# Designing a minibinder for a Pseudomonas immunity protein

The target is an immunity protein from Pseudomonas.

Target sequence: MNHIKDIIINESIADVLTALAPISSQPRIDRLYTSYRFEALGTGELWNTYEKLIIDGVLARDERGRATKGPNWKEPDFITQEKYSLTEE

Starting binder sequence: MSEYEEAAEELEKAAKKLDMEGLFKIMKKYESRMKEVPREISGNKKYRYVYAIAFIAYLIYKSTGSTEAARERAEAMVKLFLN

The predicted pose of the binder on its target:
């Protein structure tokens, strides 16, 4: 995805985690935030949002503790509205 | 070199050795100032990565009580971030 930096910077943490956490490991997402939106990681906002999404059922954890889609999961608007093209010119 | 940059250098040494006691001691010292630390070191890529590793490991330790869980995550992050 050529637009990952813009997504991290522009979209809410909740929407980014909803989209990415089921398909990317938490350390990989942490690295993206460290690279592009460090204060979100460094102040604990990213961590707190992960936990909130688990509590709200948007995400869940499998038996190894990895994030999966939860019963209340819904594709975030930036995906359904195709805000970021997968084909970049 | 600021106090925060010196702390980041010490965190790097501890992280590379997976010295969790050392990591936690440093993170505990700065716990009350964690809104300030990211701003002070954000201009240095290495310090951001080192701090992120230590911060996440420390949060895992505080939430679970498990040094082993924190160490496993720190090891994975060191390989991913500092390669």
């Amino acid at each position: 995805m050529n637009h990952i930096k813009d997504i991290i910077i522009n979209e809410s943490i909740a929407d980014v985690l909803t989209a990415l956490a089921p398909i990317s490991s938490q350390p990989r997402i942490d690295r993206l935030y460290t690279s592009y939106r460090f204060e979100a990681l460094g102040t604990g906002e990213l961590w707190n949002t992960y936990e909130k999404l688990i509590i709200d059922g948007v995400l869940a954890r499998d038996e190894r503790g990895r994030a999966t889609k939860g019963p209340n999961w819904k594709e975030p608007d930036f995906i359904t509205q195709e805000k970021y093209s997968l084909t970049e010119e | 070199m600021s106090e925060y940059e010196e702390a980041a250098e010490e965190l790097e040494k501890a992280a590379k050795k997976l010295d969790m006691e050392g990591l936690f001691k440093i993170m505990k010292k700065y716990e009350s100032r964690m809104k300030e630390v990211p701003r002070e070191i954000s201009g240095n890529k290495k310090y951001r990565y080192v701090y992120a590793i230590a911060f996440i490991a420390y949060l895992i330790y505080k939430s679970t009580g498990s040094t082993e869980a924190a160490r496993e995550r720190a090891e994975a992050m060191v390989k991913l971030f500092l390669n």

All structures and binding effects here are computed, and only experiments could confirm them.

1. The first variant changes binder Arg48 to Trp, Tyr49 to Met and Phe81 to Gln. On the target, Arg48 hydrogen-bonds to the Thr34 backbone and lies against Phe38, Tyr49 hydrogen-bonds to Ser35, and Phe81 covers Asp30 and Arg31. Predicted affinity is much lower, and the binder cannot be placed reliably. Removing polar anchors and an aromatic contact together may be too much.

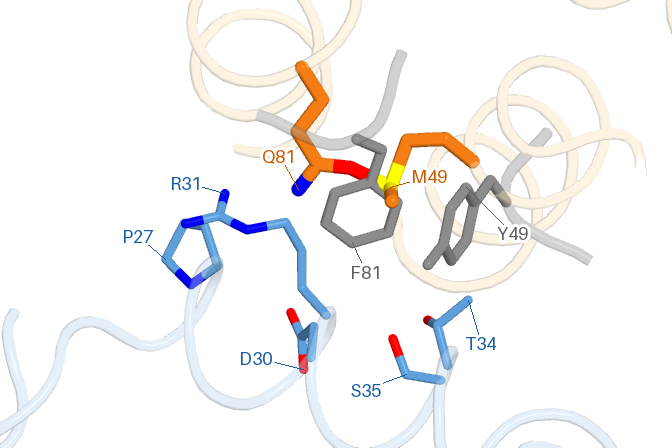
Phe81 to Gln and Tyr49 to Met near target Asp30, Arg31, Thr34 and Ser35, with old side chains gray, new ones orange and target residues blue. The close-ups each come from a single predicted structure, whose polar contacts are dashed; the text counts only contacts that most of the models share.

2. Next come binder Lys35 to Met, at a position with no lasting contact, and Arg48 to Glu, beside target Thr34 and Phe38. The result is much lower predicted affinity. Met35 reaches target Glu39, Gly42 and Thr43, but Glu48 only grazes its neighbors. Glutamate cannot donate arginine's hydrogen bond, a likely part of the cost.

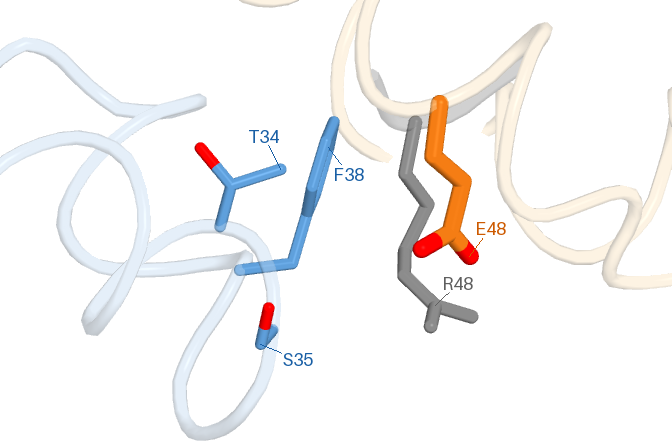
Arg48 to Glu beside target Thr34, Ser35 and Phe38.

3. This variant makes binder edits Tyr49 to Trp, Ile60 to Asn and Arg73 to His. The old residues meet target Thr34 and Ser35, Trp47, and Pro27, respectively. Predicted affinity is lower. His73 hydrogen-bonds to target Asp30 and Asn60 still touches Trp47, but Trp49 loses the bond to Ser35, which may outweigh the gain.

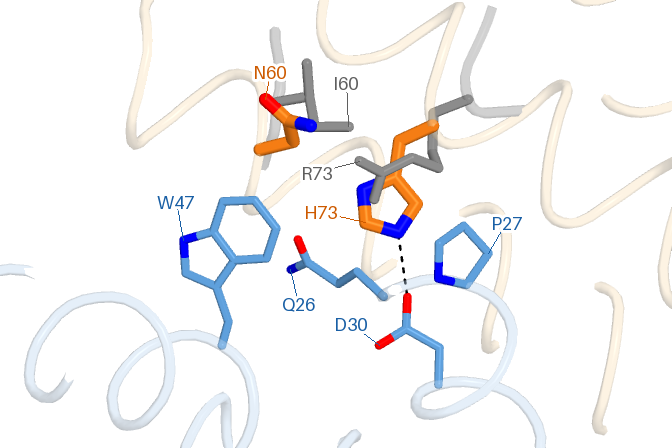
Arg73 to His and Ile60 to Asn with target Gln26, Pro27, Asp30 and Trp47.

4. The binder takes Arg39 to Gln, Ala52 to Met and Phe55 to Ile. Arg39 forms a salt bridge with target Glu39, Ala52 sits against target Thr34 and Leu41, and Phe55 spans target Leu41 through Gly44. Predicted affinity falls sharply, with no dependable binding arrangement. Methionine may crowd alanine's small space, though the lost charge or ring could also matter.

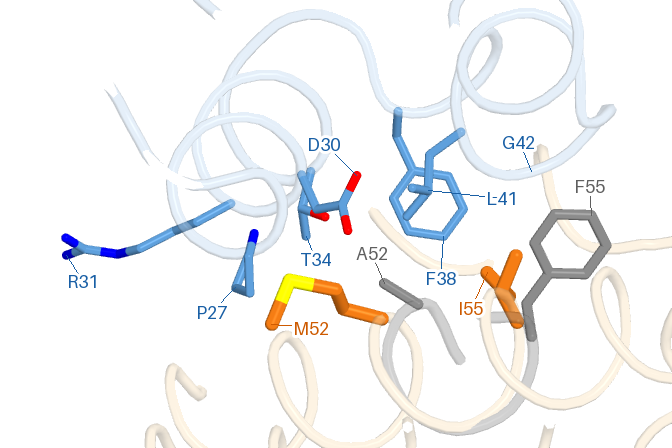
Phe55 to Ile and Ala52 to Met near target Thr34, Phe38, Leu41 and Gly42.

5. The binder edits are Leu59 to Phe, Ile60 to Gln and Met77 to Val. Leu59 and Ile60 rest on target Trp47, while Met77 brushes target Pro27 and Asp30. Predicted affinity comes out much lower. Both Trp47 contacts persist and Val77 meets Pro27, but binder Pro38 and Ser42 leave target Phe38. The new side chains may tilt the binder unfavorably.

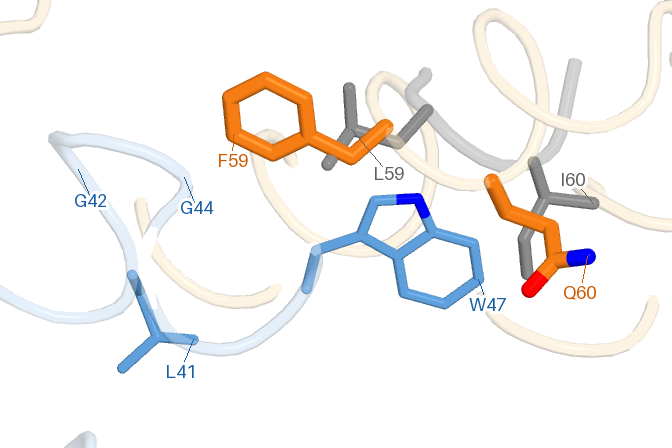
Leu59 to Phe and Ile60 to Gln near target Gly44 and Trp47.

6. Binder Pro38 to Asp joins Ile60 to Tyr and Phe81 to Glu. Pro38 touches target Phe38 and Gly42, Ile60 touches Trp47, and Phe81 touches Asp30 and Arg31. Predicted affinity is far lower, and the binder's position is uncertain. The new acids would lie near the target's Glu39 and Asp30, so repulsion is plausible.

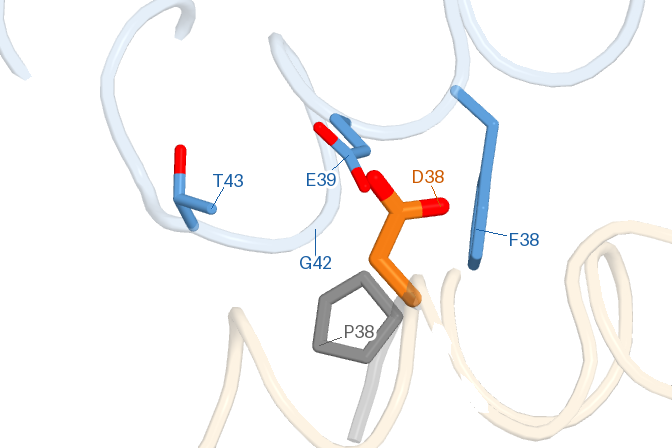
Pro38 to Asp, laid onto the earlier design's pose, near target Phe38, Glu39, Gly42 and Thr43.

7. This variant combines binder Arg48 to Trp, Ala52 to Asn and Phe81 to Trp. The first two positions flank target Thr34, and the third covers target Asp30 and Arg31. Predicted affinity drops steeply, and no trustworthy complex emerges. The added bulk may not fit along this target helix.

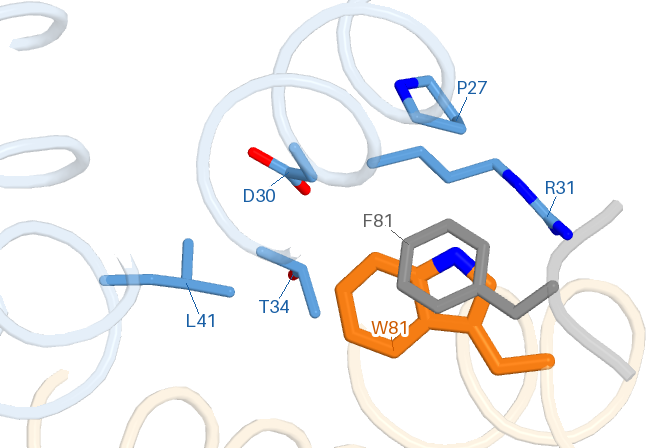
Phe81 to Trp near target Asp30, Arg31 and Thr34.

8. The edits are binder Met34 to Arg and Ala52 to Ser. Met34 skims target Gly42, and Ala52 nestles against target Thr34 and Leu41. Predicted affinity is higher, making this the working design. Ser52 keeps alanine's contacts and hydrogen-bonds to Thr34, although binder Arg48 loses its backbone bond. Arg34 finds no lasting partner, so the small hydroxyl is the likelier contributor, but neither edit is tested alone.

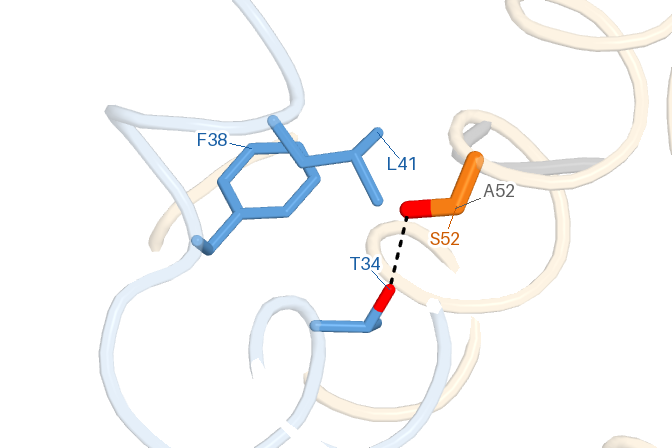
Ala52 to Ser beside target Thr34, Phe38 and Leu41.

9. On the working design, binder Tyr49 to Phe accompanies Ser63 to Gly. Tyr49 touches target Thr34 and bonds to Ser35, while Ser63 brushes target Trp47. This variant has lower predicted affinity. Phe49 stays against Thr34 but lacks the hydroxyl for Ser35, and Gly63 makes no stable contact. The missing bond may matter, as may glycine's tendency to loosen a helix.

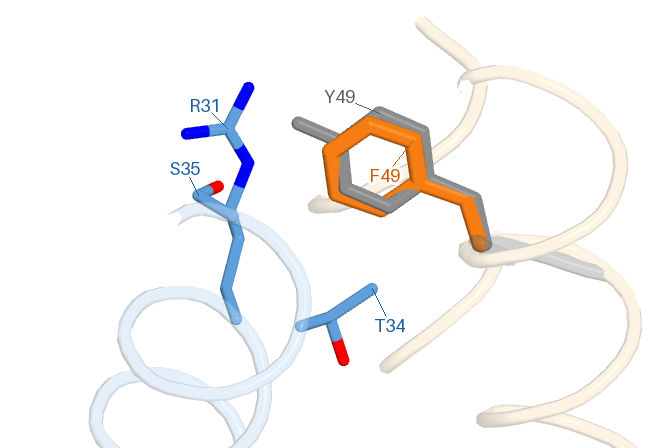
Tyr49 to Phe near target Arg31, Thr34 and Ser35.

10. The binder receives Ser42 to Ala, Tyr51 to Trp and Ile56 to Val. Ser42 and Tyr51 touch target Phe38, Tyr51 also bonds to the target's Gly42 backbone, and Ile56 meets target Leu41 and Trp47. Predicted affinity is much lower. Trp51 retains only Phe38, Ala42 disengages, and Val56 no longer reaches Trp47. Losing tyrosine's bond and isoleucine's reach probably loosens the central helix's grip.

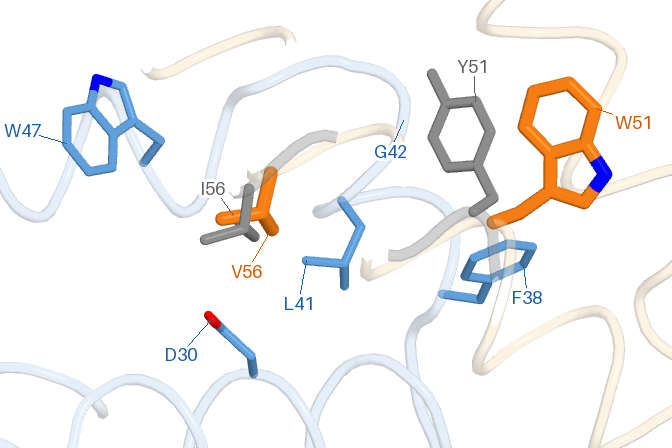
Tyr51 to Trp and Ile56 to Val near target Phe38, Leu41, Gly42 and Trp47.

11. Binder Phe55 to Tyr is paired with Ile56 to Thr. Phe55 lies across target Leu41 through Gly44, and Ile56 touches target Leu41 and Trp47. Predicted affinity is far lower, with the docking unresolved. Both edits add hydroxyls to a largely nonpolar contact, where shedding water may go unrewarded.

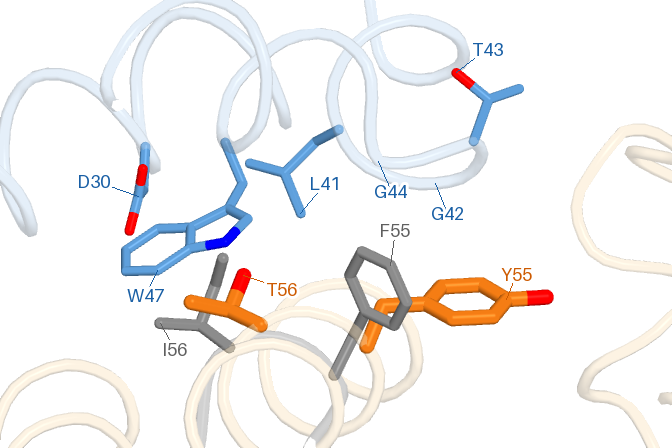
Phe55 to Tyr and Ile56 to Thr near target Leu41, Gly42, Gly44 and Trp47.

12. This variant has binder Leu59 to Phe, beside target Trp47, and Arg73 to Lys, beside target Pro27. A large fall in predicted affinity follows, and the model settles on no reliable placement. Phe59 also appears in variant 5, suggesting that a ring fits poorly here, though it is never tested alone.

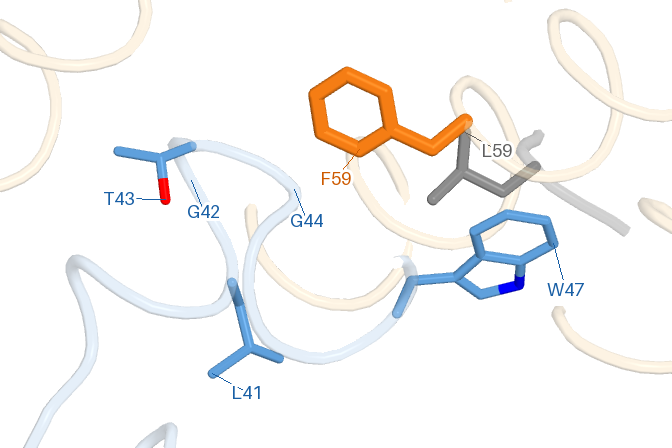
Leu59 to Phe near target Leu41, Gly44 and Trp47.

13. The binder edits are Tyr49 to Pro, Ser63 to Lys and Phe81 to Met. Tyr49 bonds to target Ser35, Ser63 grazes Trp47, and Phe81 covers Asp30 and Arg31. Predicted affinity ends up much lower. Lys63 leans on target Trp47 and Met81 shifts to Arg31 and Thr34, but binder positions 49 and 51 lose their hydrogen bonds. Proline may distort the helix carrying both.

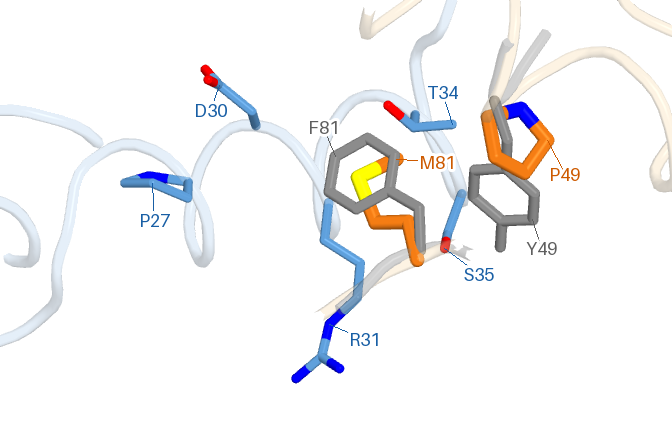
Phe81 to Met and Tyr49 to Pro near target Asp30, Arg31, Thr34 and Ser35.

14. Binder Ser42 to Ala, against target Phe38, comes with Ser63 to Lys, at the edge of target Trp47. Predicted affinity is essentially unchanged, so the working design stays. Ala42 keeps its contact, and Lys63 forms a salt bridge with target Glu51. An exposed charge pair may add little, since water competes for both partners.

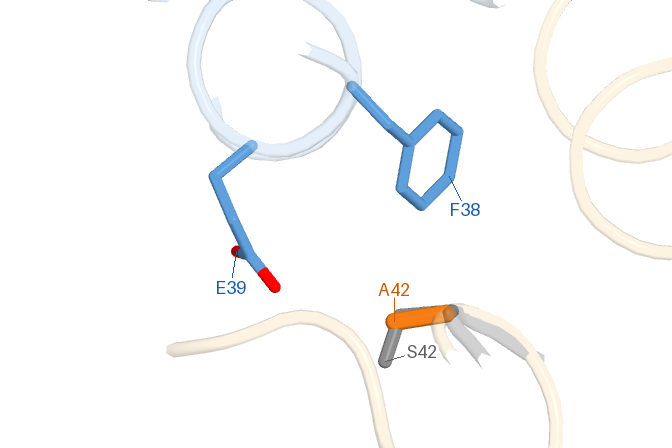
Ser42 to Ala beside target Phe38 and Glu39.

15. Next are binder Val37 to Met, Ser52 to Ala and Ile56 to Pro. Val37 touches target Phe38 and Gly42, Ser52 bonds to Thr34, and Ile56 meets Leu41 and Trp47. Predicted affinity is much lower. Met37 disengages, Ala52 cannot make serine's bond, and Pro56 only skims target Asp30 and Trp47. A proline in mid-helix probably adds to these losses.

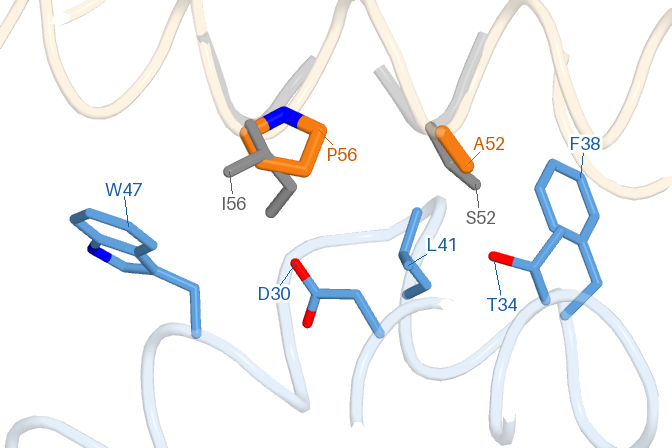
Ser52 to Ala and Ile56 to Pro near target Thr34, Leu41 and Trp47.

16. This variant pairs binder Lys35 to Pro with Ser42 to Ala. Lys35 brushes target Thr43, and Ser42 touches target Phe38. Predicted affinity stays about level, and neither edit is kept. Pro35 has no lasting contact, Ala42 still meets Phe38, and binder Pro38 takes over Val37's contacts. This edge of the interface seems tolerant of some rearrangement.

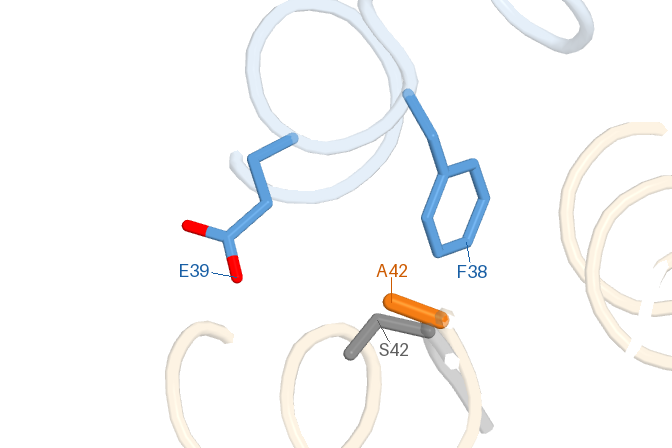
Ser42 to Ala with target Phe38 and Glu39.

17. The binder edits are Pro38 to Val, Phe55 to Leu and Ser63 to Lys. In the working design, Pro38 has no stable contact, Phe55 spans target Leu41 through Gly44, and Ser63 grazes target Trp47. Predicted affinity is higher, and all three edits enter the working design. Val38 meets target Phe38, Glu39 and Gly42, Leu55 keeps Leu41 and Gly42, and binder Arg48 regains its backbone bond. Lys63 rests on target Trp47 and pairs with Glu51, despite the target's positive Arg61 nearby. Since Lys63 brings no clear gain in variant 14, a better fit at position 38 or 55 may be what helps.

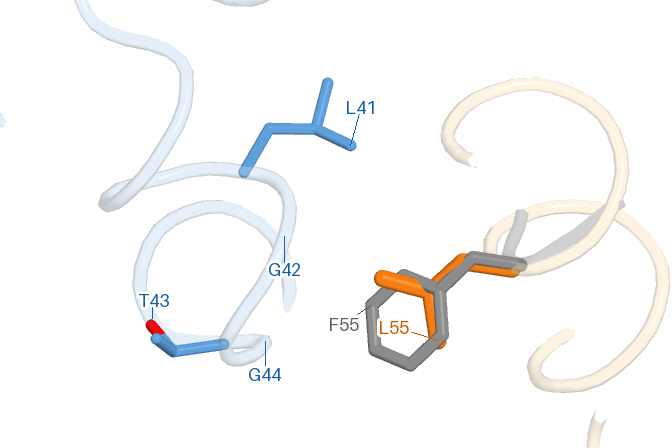
Phe55 to Leu beside target Leu41, Gly42, Thr43 and Gly44.

18. This variant makes binder edits Tyr49 to Pro, Leu55 to Val and Ile56 to Val. Tyr49 bonds to target Ser35, Leu55 touches Leu41 and Gly42, and Ile56 touches Asp30 and Trp47. Predicted affinity is far lower. All three replacements make only glancing contact, and binder Tyr51 loses its bond to target Gly42. Shorter side chains and a proline likely leave the helix poorly seated.

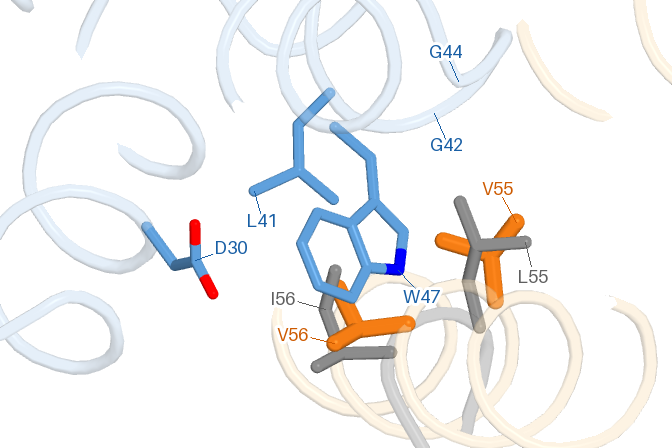
Leu55 to Val and Ile56 to Val near target Asp30, Leu41, Gly42 and Trp47.

The best design is variant 17, carrying Met34 to Arg, Pro38 to Val, Ala52 to Ser, Phe55 to Leu and Ser63 to Lys. Its predicted affinity is much higher than the starting binder's, and its interface is modelled with confidence.

Final binder sequence: MSEYEEAAEELEKAAKKLDMEGLFKIMKKYESRRKEVVREISGNKKYRYVYSIALIAYLIYKKTGSTEAARERAEAMVKLFLN

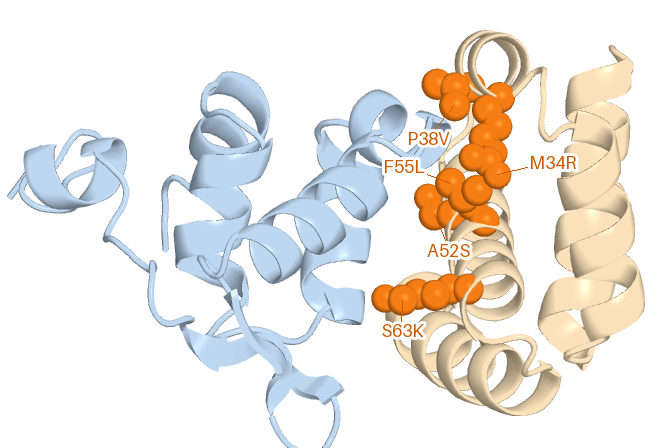
The final complex, with the target pale blue, the binder pale orange and side chains that differ from the start as orange spheres.

Although edits are only ever tested in groups, the predictions favor a central binder helix that mixes hydrogen bonds with close nonpolar packing. Binder Arg48, Tyr49 and Tyr51 bond to the target's Thr34 backbone, Ser35 and Gly42 backbone, respectively. Position 52 suits a small residue, with serine adding a bond to target Thr34.

For packing, the predictions favor binder Val38 and Ile41 against target Phe38, Leu55 against Leu41 and Gly42, and Ile56, Leu59 and Ile60 around Trp47. Binder Leu80 and Phe81 cover the target's Arg31 region. At the rim, binder Lys63 can pair with target Glu51, though its own benefit is unproven, and position 42 accepts serine or alanine.

The changes to avoid are those that accompany lower predicted affinity: prolines in the central helix, larger residues at binder positions 52 and 59, shorter ones at 56, acids at 38 or 48, and replacements for Arg48, Tyr49, Tyr51, Ile60 or Phe81.